Side-chain changes in a minibinder against archaeal Ssb

The starting design is a helical minibinder of 91 residues, modelled against the strands and adjoining loops of an archaeal single-stranded DNA binding protein, Ssb. All structures and effects on binding described here are computed rather than measured.

Target sequence: MIAQLIPGMKDLKINGKIDSKSEKRSVNTRYGKTFVCDVLLKDESGKVELTLWGDQAGLVKEGDNVEIHGAYTTEWQGITKLNIPKSGEIKKV

Starting design: SREEMIRLLNLALRTAYEIKQAASKGQKGRVRELLNTLRRIAREAAGYKPIANLVRRTIRAVEKAGSDAETVDAAQNGIYLVDAEIDEVMQ

Computed backbone of the complex, before any changes:
Amino acid sequence: MIAQLIPGMKDLKINGKIDSKSEKRSVNTRYGKTFVCDVLLKDESGKVELTLWGDQAGLVKEGDNVEIHGAYTTEWQGITKLNIPKSGEIKKV
Amino acid sequence: SREEMIRLLNLALRTAYEIKQAASKGQKGRVRELLNTLRRIAREAAGYKPIANLVRRTIRAVEKAGSDAETVDAAQNGIYLVDAEIDEVMQ
Repeated sequence: MIAQLIPGMKDLKINGKIDSKSEKRSVNTRYGKTFVCDVLLKDESGKVELTLWGDQAGLVKEGDNVEIHGAYTTEWQGITKLNIPKSGEIKKV
Repeated sequence: SREEMIRLLNLALRTAYEIKQAASKGQKGRVRELLNTLRRIAREAAGYKPIANLVRRTIRAVEKAGSDAETVDAAQNGIYLVDAEIDEVMQ
């Protein structure tokens, strides 16, 4: 449940719907040039910000239902944010 | 240490976010103060070259910005650079 997310959680399995998606933008990281976008992920309990990278950023559209594995949470200005590391995944369902 | 890297990255993240918010409100004086904060973070991160480098890149991009909108964009780019590095540290 998205409402139960607090900073510092790891190895999460989350199901939700893409409520909104920012435009994809290019970023030159020290790991190479890649794409990034921000999405708002929702379920019945709430909404959480999620940043998507590379192919993940192009995978989803507003309205898509997704399943996320291996995610972790961080704190951003007192707000919980969801993240998917390289070892995690996001897929449409 | 990993703990110190996370602390420095969180400080950089918060500072970049504050620059974004200040710029969106046209608070140029506040942006200048926050640039000084980023410079201090870069100095503290001297032993962690990837962190120092991403902070310095963010400083330069904000300094080169010619408008509040460009400053917001530069700060947002800095936020993404910090996010990428946090992900690496976390695995």

Helix 4 of the binder supplies most of the interface. Its Tyr80 rests against target Arg25, Val27, Val36, Asp38, Thr51 and Trp53, and its Ala84 also meets Trp53. Binder Asp73, Asp83, Glu85 and Glu88 form salt bridges with target Arg25, Lys81, Arg30 and Lys86, respectively. Helix 3 touches the target loop at Asn28 and Arg30, while Leu13 and Tyr17 of helix 1 lie against target Trp76. Each round alters the best design so far, and only improvements are carried forward.

1. A61S, in helix 3, is predicted to be neutral. Neither alanine nor serine makes lasting contact with the target, so the added hydroxyl has no evident partner there.

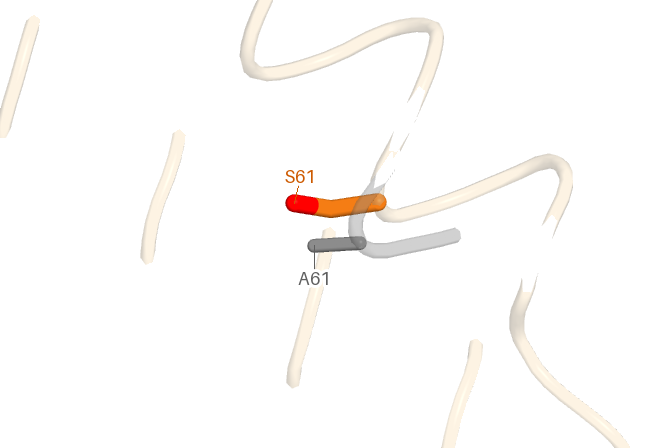
Close-up of A61S, with the old side chain gray and the new one orange; target residues, blue elsewhere, are too distant to be drawn. The close-ups each come from a single predicted structure, whose polar contacts are dashed; the description keeps to bonds found in a majority of the models.

2. E88D, in helix 4, leaves the modelled interaction about as strong as before. The shorter acid trades its salt bridge to target Lys86 for one to Arg30 and gains a hydrogen bond to target Tyr31. Binder Glu85 loses its own bond to that tyrosine and binder Leu81 leaves target Thr29, so gains and losses may cancel.

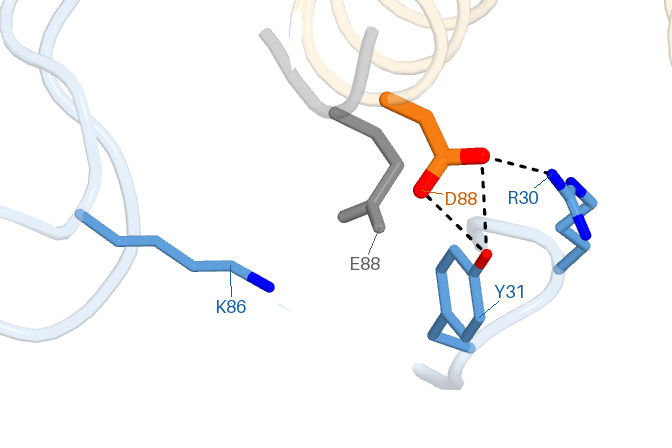
E88D with target Arg30, Tyr31 and Lys86.

3. Y80E/A84V is strongly disfavored by the calculation, which yields no reliable binding pose. Glutamate removes the broadly packed ring of binder Tyr80 and would put a negative charge near target Asp38. This is a plausible cause, although it cannot be separated from the added bulk of valine beside target Trp53.

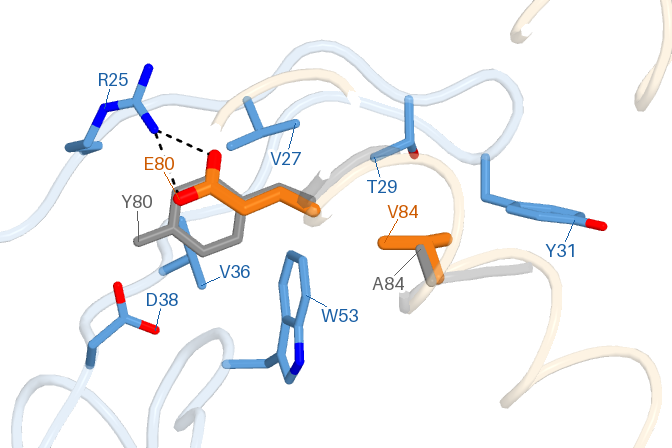
Y80E/A84V with target Arg25, Val27, Thr29, Tyr31, Val36, Asp38 and Trp53.

4. E18P/A84E is predicted to be deleterious, and the binder cannot be placed with confidence. Proline may distort helix 1, where Glu18 only grazes target Gln77. In helix 4, glutamate would bring bulk and charge to the spot where alanine meets target Trp53. Either change could be responsible.

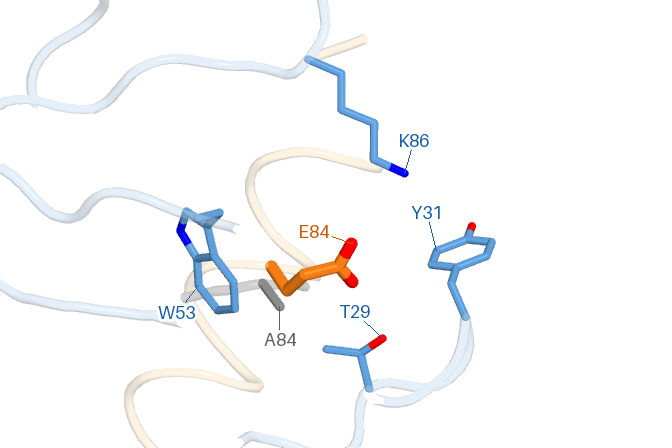
A84E with target Thr29, Tyr31, Trp53 and Lys86.

5. With L81M/Q91L, the modelled interaction gets much weaker. Beforehand, Leu81 of helix 4 rests on target Thr29, and the binder's terminal Gln91 just reaches target Pro85. The variant has no dependable pose, and these modest contacts do not explain so large an effect.

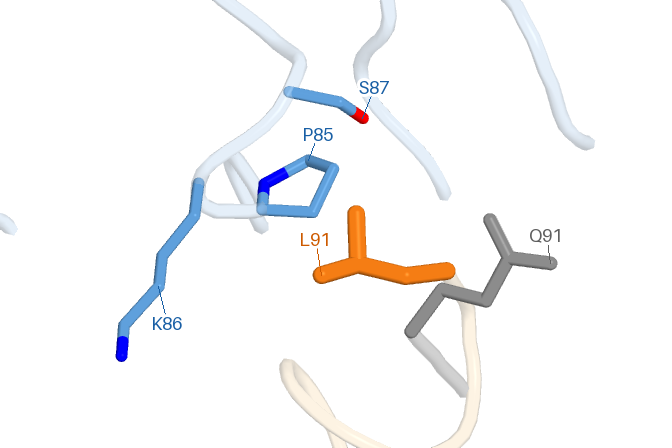
Q91L with target Pro85, Lys86 and Ser87.

6. I86M, in helix 4, is favored by the calculation and carried forward. Isoleucine scarcely reaches target Tyr72, whereas methionine lies against both Tyr72 and Thr74, probably because its longer, flexible chain can follow the strand surface. Binder Ala84 and Glu85 also gain packing with target Thr29 and Arg30, respectively, and binder Asp87 adds a backbone hydrogen bond with target Tyr72.

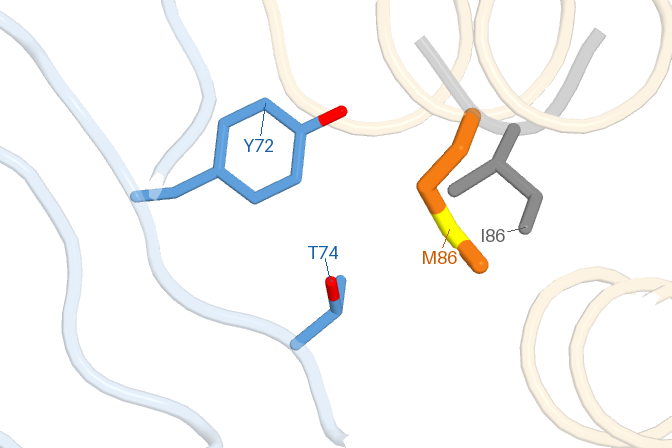
I86M with target Tyr72 and Thr74.

7. E18D, in helix 1, is predicted to be beneficial and is retained. In place of a glancing contact with target Gln77, aspartate hydrogen-bonds to both Trp76 and Gln77. The charge is unchanged, so the shorter chain appears to position the carboxylate better. The gain comes even though binder Glu85 and Met86 lose their packing with target Arg30 and Thr74.

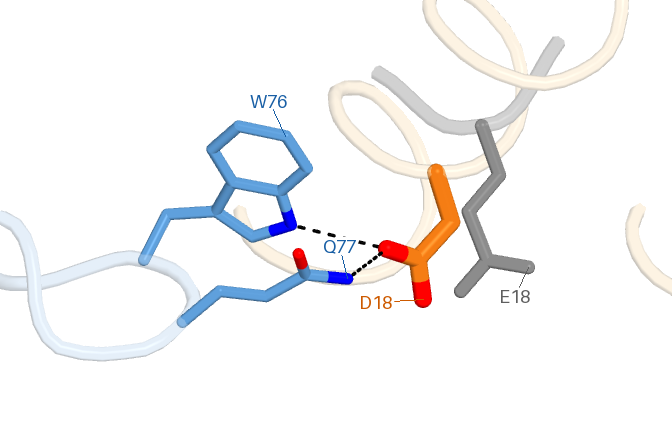
E18D with target Trp76 and Gln77.

8. E88D, now on the design carrying Met86 and Asp18, is disfavored by the calculation. Aspartate pairs with both target Arg30 and Lys86 and hydrogen-bonds to Tyr31. However, binder Asp18 and Gln21 lose their contacts with target Trp76, which binder Leu13 now touches, and binder Asp87 loses a hydrogen bond to target Trp53. These losses may explain why a previously neutral change now has a cost.

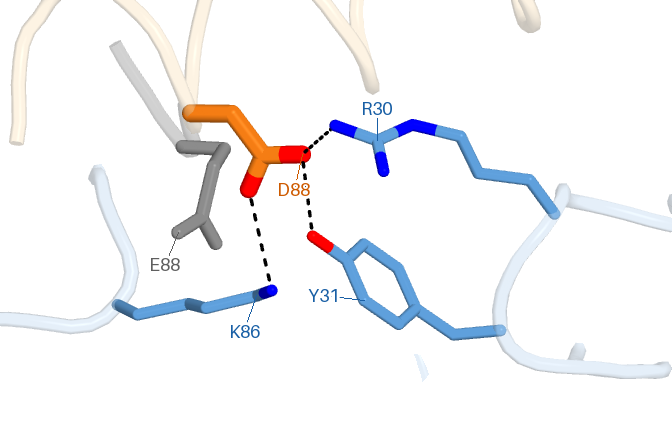
E88D beside target Arg30, Tyr31 and Lys86.

9. R2K/Q21E, both in helix 1, weakens the modelled interaction. Binder Arg2 sits near the like charge of target Lys10, while its replacement has no persistent contact. Binder Glu21 gives up glutamine's packing against target Trp76 and only brushes Gln77. That loss seems the likelier cause, but neither change is tested alone.

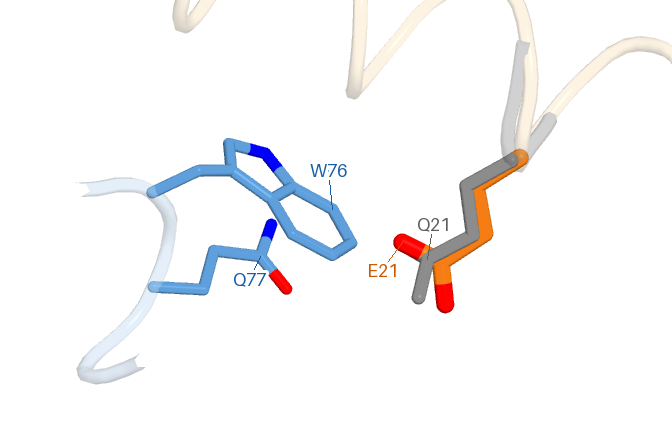
Q21E with target Trp76 and Gln77.

10. A84V/E88D is predicted to be deleterious. Valine keeps alanine's contacts with target Thr29 and Trp53 and adds Tyr31, while aspartate behaves as in round 8. The same contacts with target Trp76 and Trp53 disappear as in that round, so E88D may account for the result, with the extra packing insufficient to offset it.

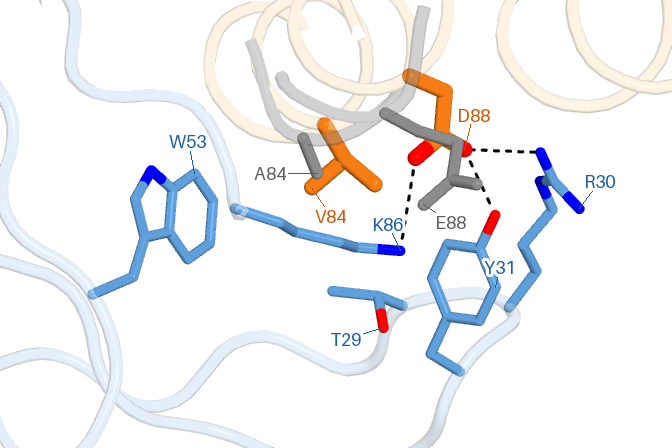
A84V/E88D with target Thr29, Arg30, Tyr31, Trp53 and Lys86.

11. The calculation disfavors D73Y, in helix 4. Tyrosine keeps the backbone hydrogen bond with target Arg25, but replaces the salt bridge with packing, which seems a poorer match for this charged residue. Contacts from binder Gln21 to target Trp76 and from binder Asp87 to target Trp53 are also lost.

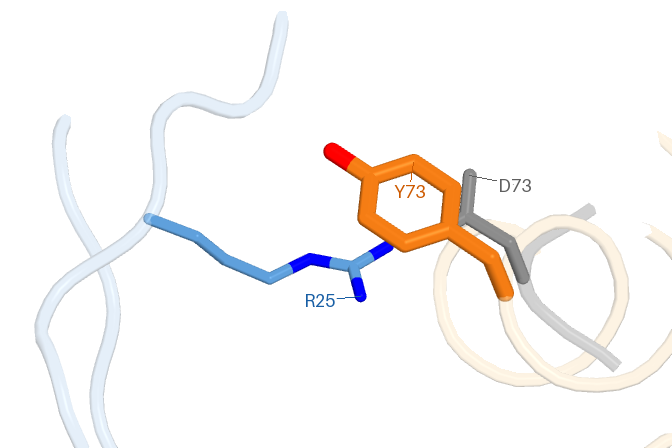
D73Y with target Arg25.

12. L81K is predicted to be strongly deleterious. Leucine lightly touches target Val27, Asn28 and Thr29. Lysine instead hydrogen-bonds to the Asn28 backbone, while binder Arg57 loses its bond there, and binder Asp18 and Gln21 lose their hold on target Trp76. The new positive charge may compete with the arginine and shift the binder.

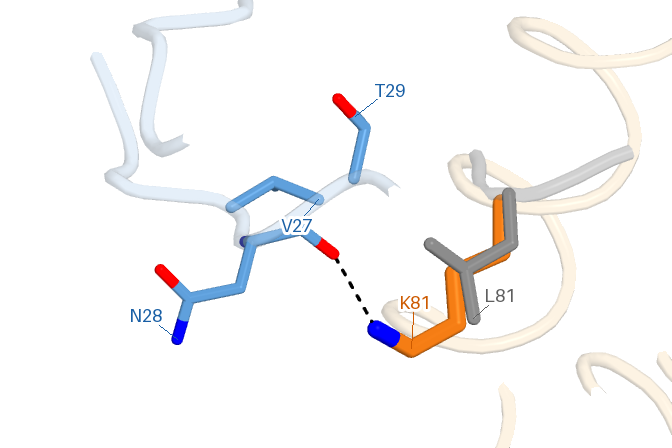
L81K with target Val27, Asn28 and Thr29.

13. With Y17Q, in helix 1, the modelled interaction gets weaker. Glutamine still lies against target Trp76 and adds a hydrogen bond to it, but binder Asp18 loses its bond to target Gln77. An aromatic ring probably offers the tryptophan a better packing surface than a flexible amide does.

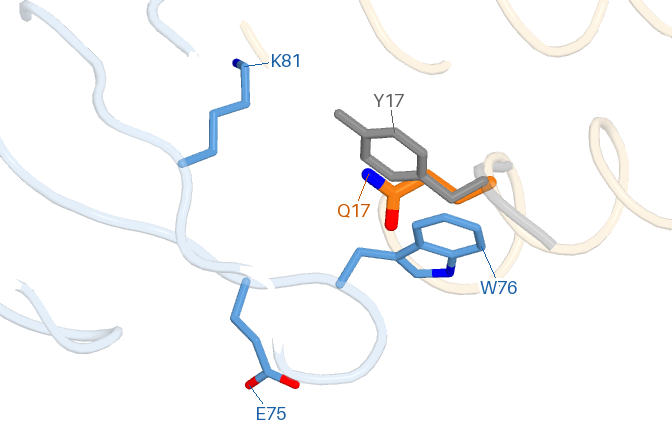
Y17Q with target Glu75, Trp76 and Lys81.

14. D68T/N77D, both in helix 4, is disfavored by the calculation. Position 68 has no stable target contact in either form, while position 77 goes from skimming target Arg25 and Val27 to a salt bridge with Arg25. Binder Asp18 and Gln21 again lose their contacts with target Trp76, which may outweigh the new pairing. The effects of the two changes cannot be separated.

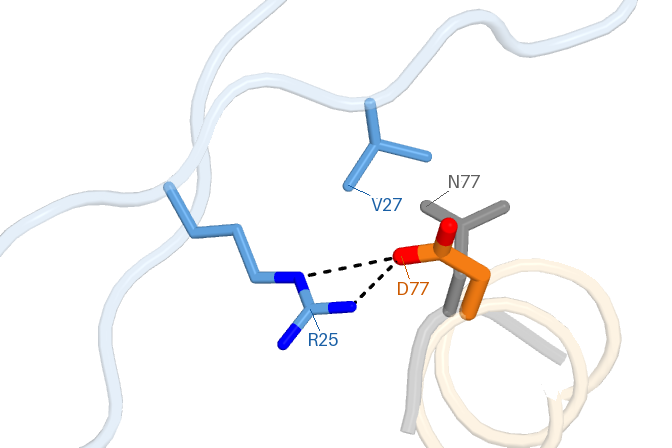
N77D with target Arg25 and Val27.

15. D83K, in helix 4, strengthens the modelled interaction and is carried forward. The charge reversal exchanges a salt bridge with target Lys81 for one with target Glu49, and the longer side chain both packs against and hydrogen-bonds to target Thr51. Lysine thus seems to fit these strands more fully. Binder Tyr17 now meets target Lys81, and the backbones of binder Asp87 and target Lys86 form a hydrogen bond, although binder Asp18 loses its bond to target Gln77.

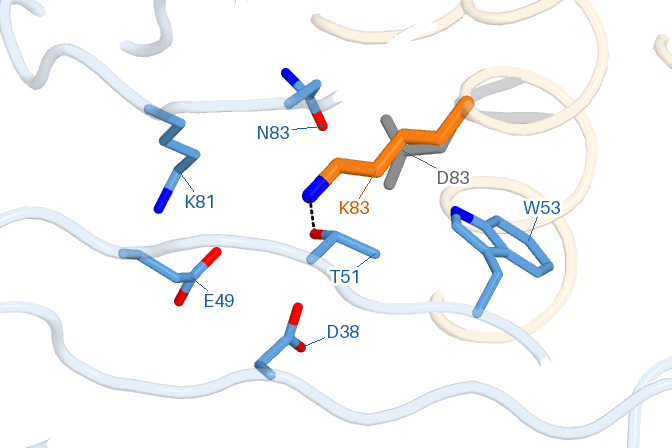
D83K with target Asp38, Glu49, Thr51, Trp53, Lys81 and Asn83.

16. R14N/N77L is predicted to be beneficial, and both changes are kept. In helix 1, position 14 exchanges a salt bridge with target Glu75 for packing against Trp76. In helix 4, leucine remains as marginal to target Arg25 and Val27 as asparagine, and binder Gln76 loses its packing with Arg25. The tryptophan contact is a possible explanation, but the gain can only be assigned to the pair.

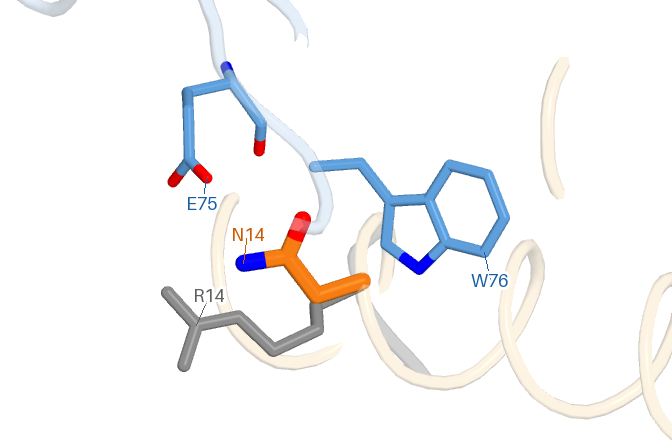
R14N with target Glu75 and Trp76.

The best design overall carries R14N/E18D/N77L/D83K/I86M. The calculation favors it by a large margin over the starting design, and its interface is predicted with confidence.

Final design: SREEMIRLLNLALNTAYDIKQAASKGQKGRVRELLNTLRRIAREAAGYKPIANLVRRTIRAVEKAGSDAETVDAAQLGIYLVKAEMDEVMQ

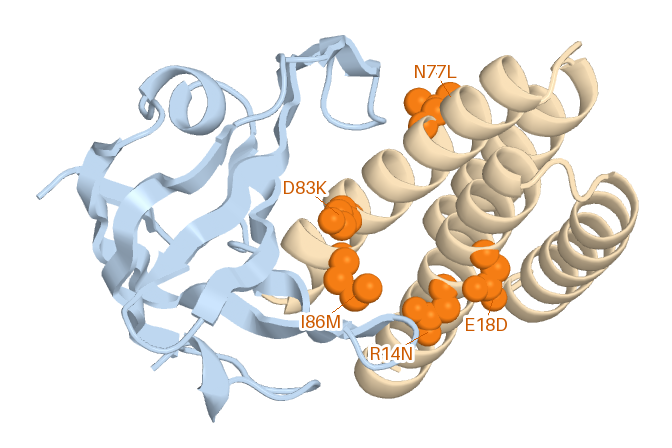
The whole final complex, with the target pale blue, the binder pale orange and the side chains that differ from the start shown as orange spheres.

For this target, the predictions favor a binder whose helix 4 lies across the strands with an aromatic Tyr80, a small Ala84 beside target Trp53 and a flexible, nonpolar Met86 on target Tyr72. The case for Tyr80 and Ala84 rests on their contacts and on paired changes only. Around them, binder Asp73, Lys83 and Glu85 complement the charges of target Arg25, Glu49 and Arg30, and binder Asp87 hydrogen-bonds to target Trp53 and Tyr72. On helix 1, the favored arrangement surrounds target Trp76 with an aromatic Tyr17, a short hydrogen-bonding Asp18 and the neutral amides Asn14 and Gln21.

The predictions argue against lysine at binder position 81, tyrosine at 73, glutamine at 17 and, once Asp18 and Met86 are present, aspartate at 88. Less directly, they argue against glutamate at 21, 80 or 84, proline at 18 and the L81M/Q91L pair. An added salt bridge or hydrogen bond is repeatedly insufficient when binder Asp18 and Gln21 lose their contacts with target Trp76 at the same time.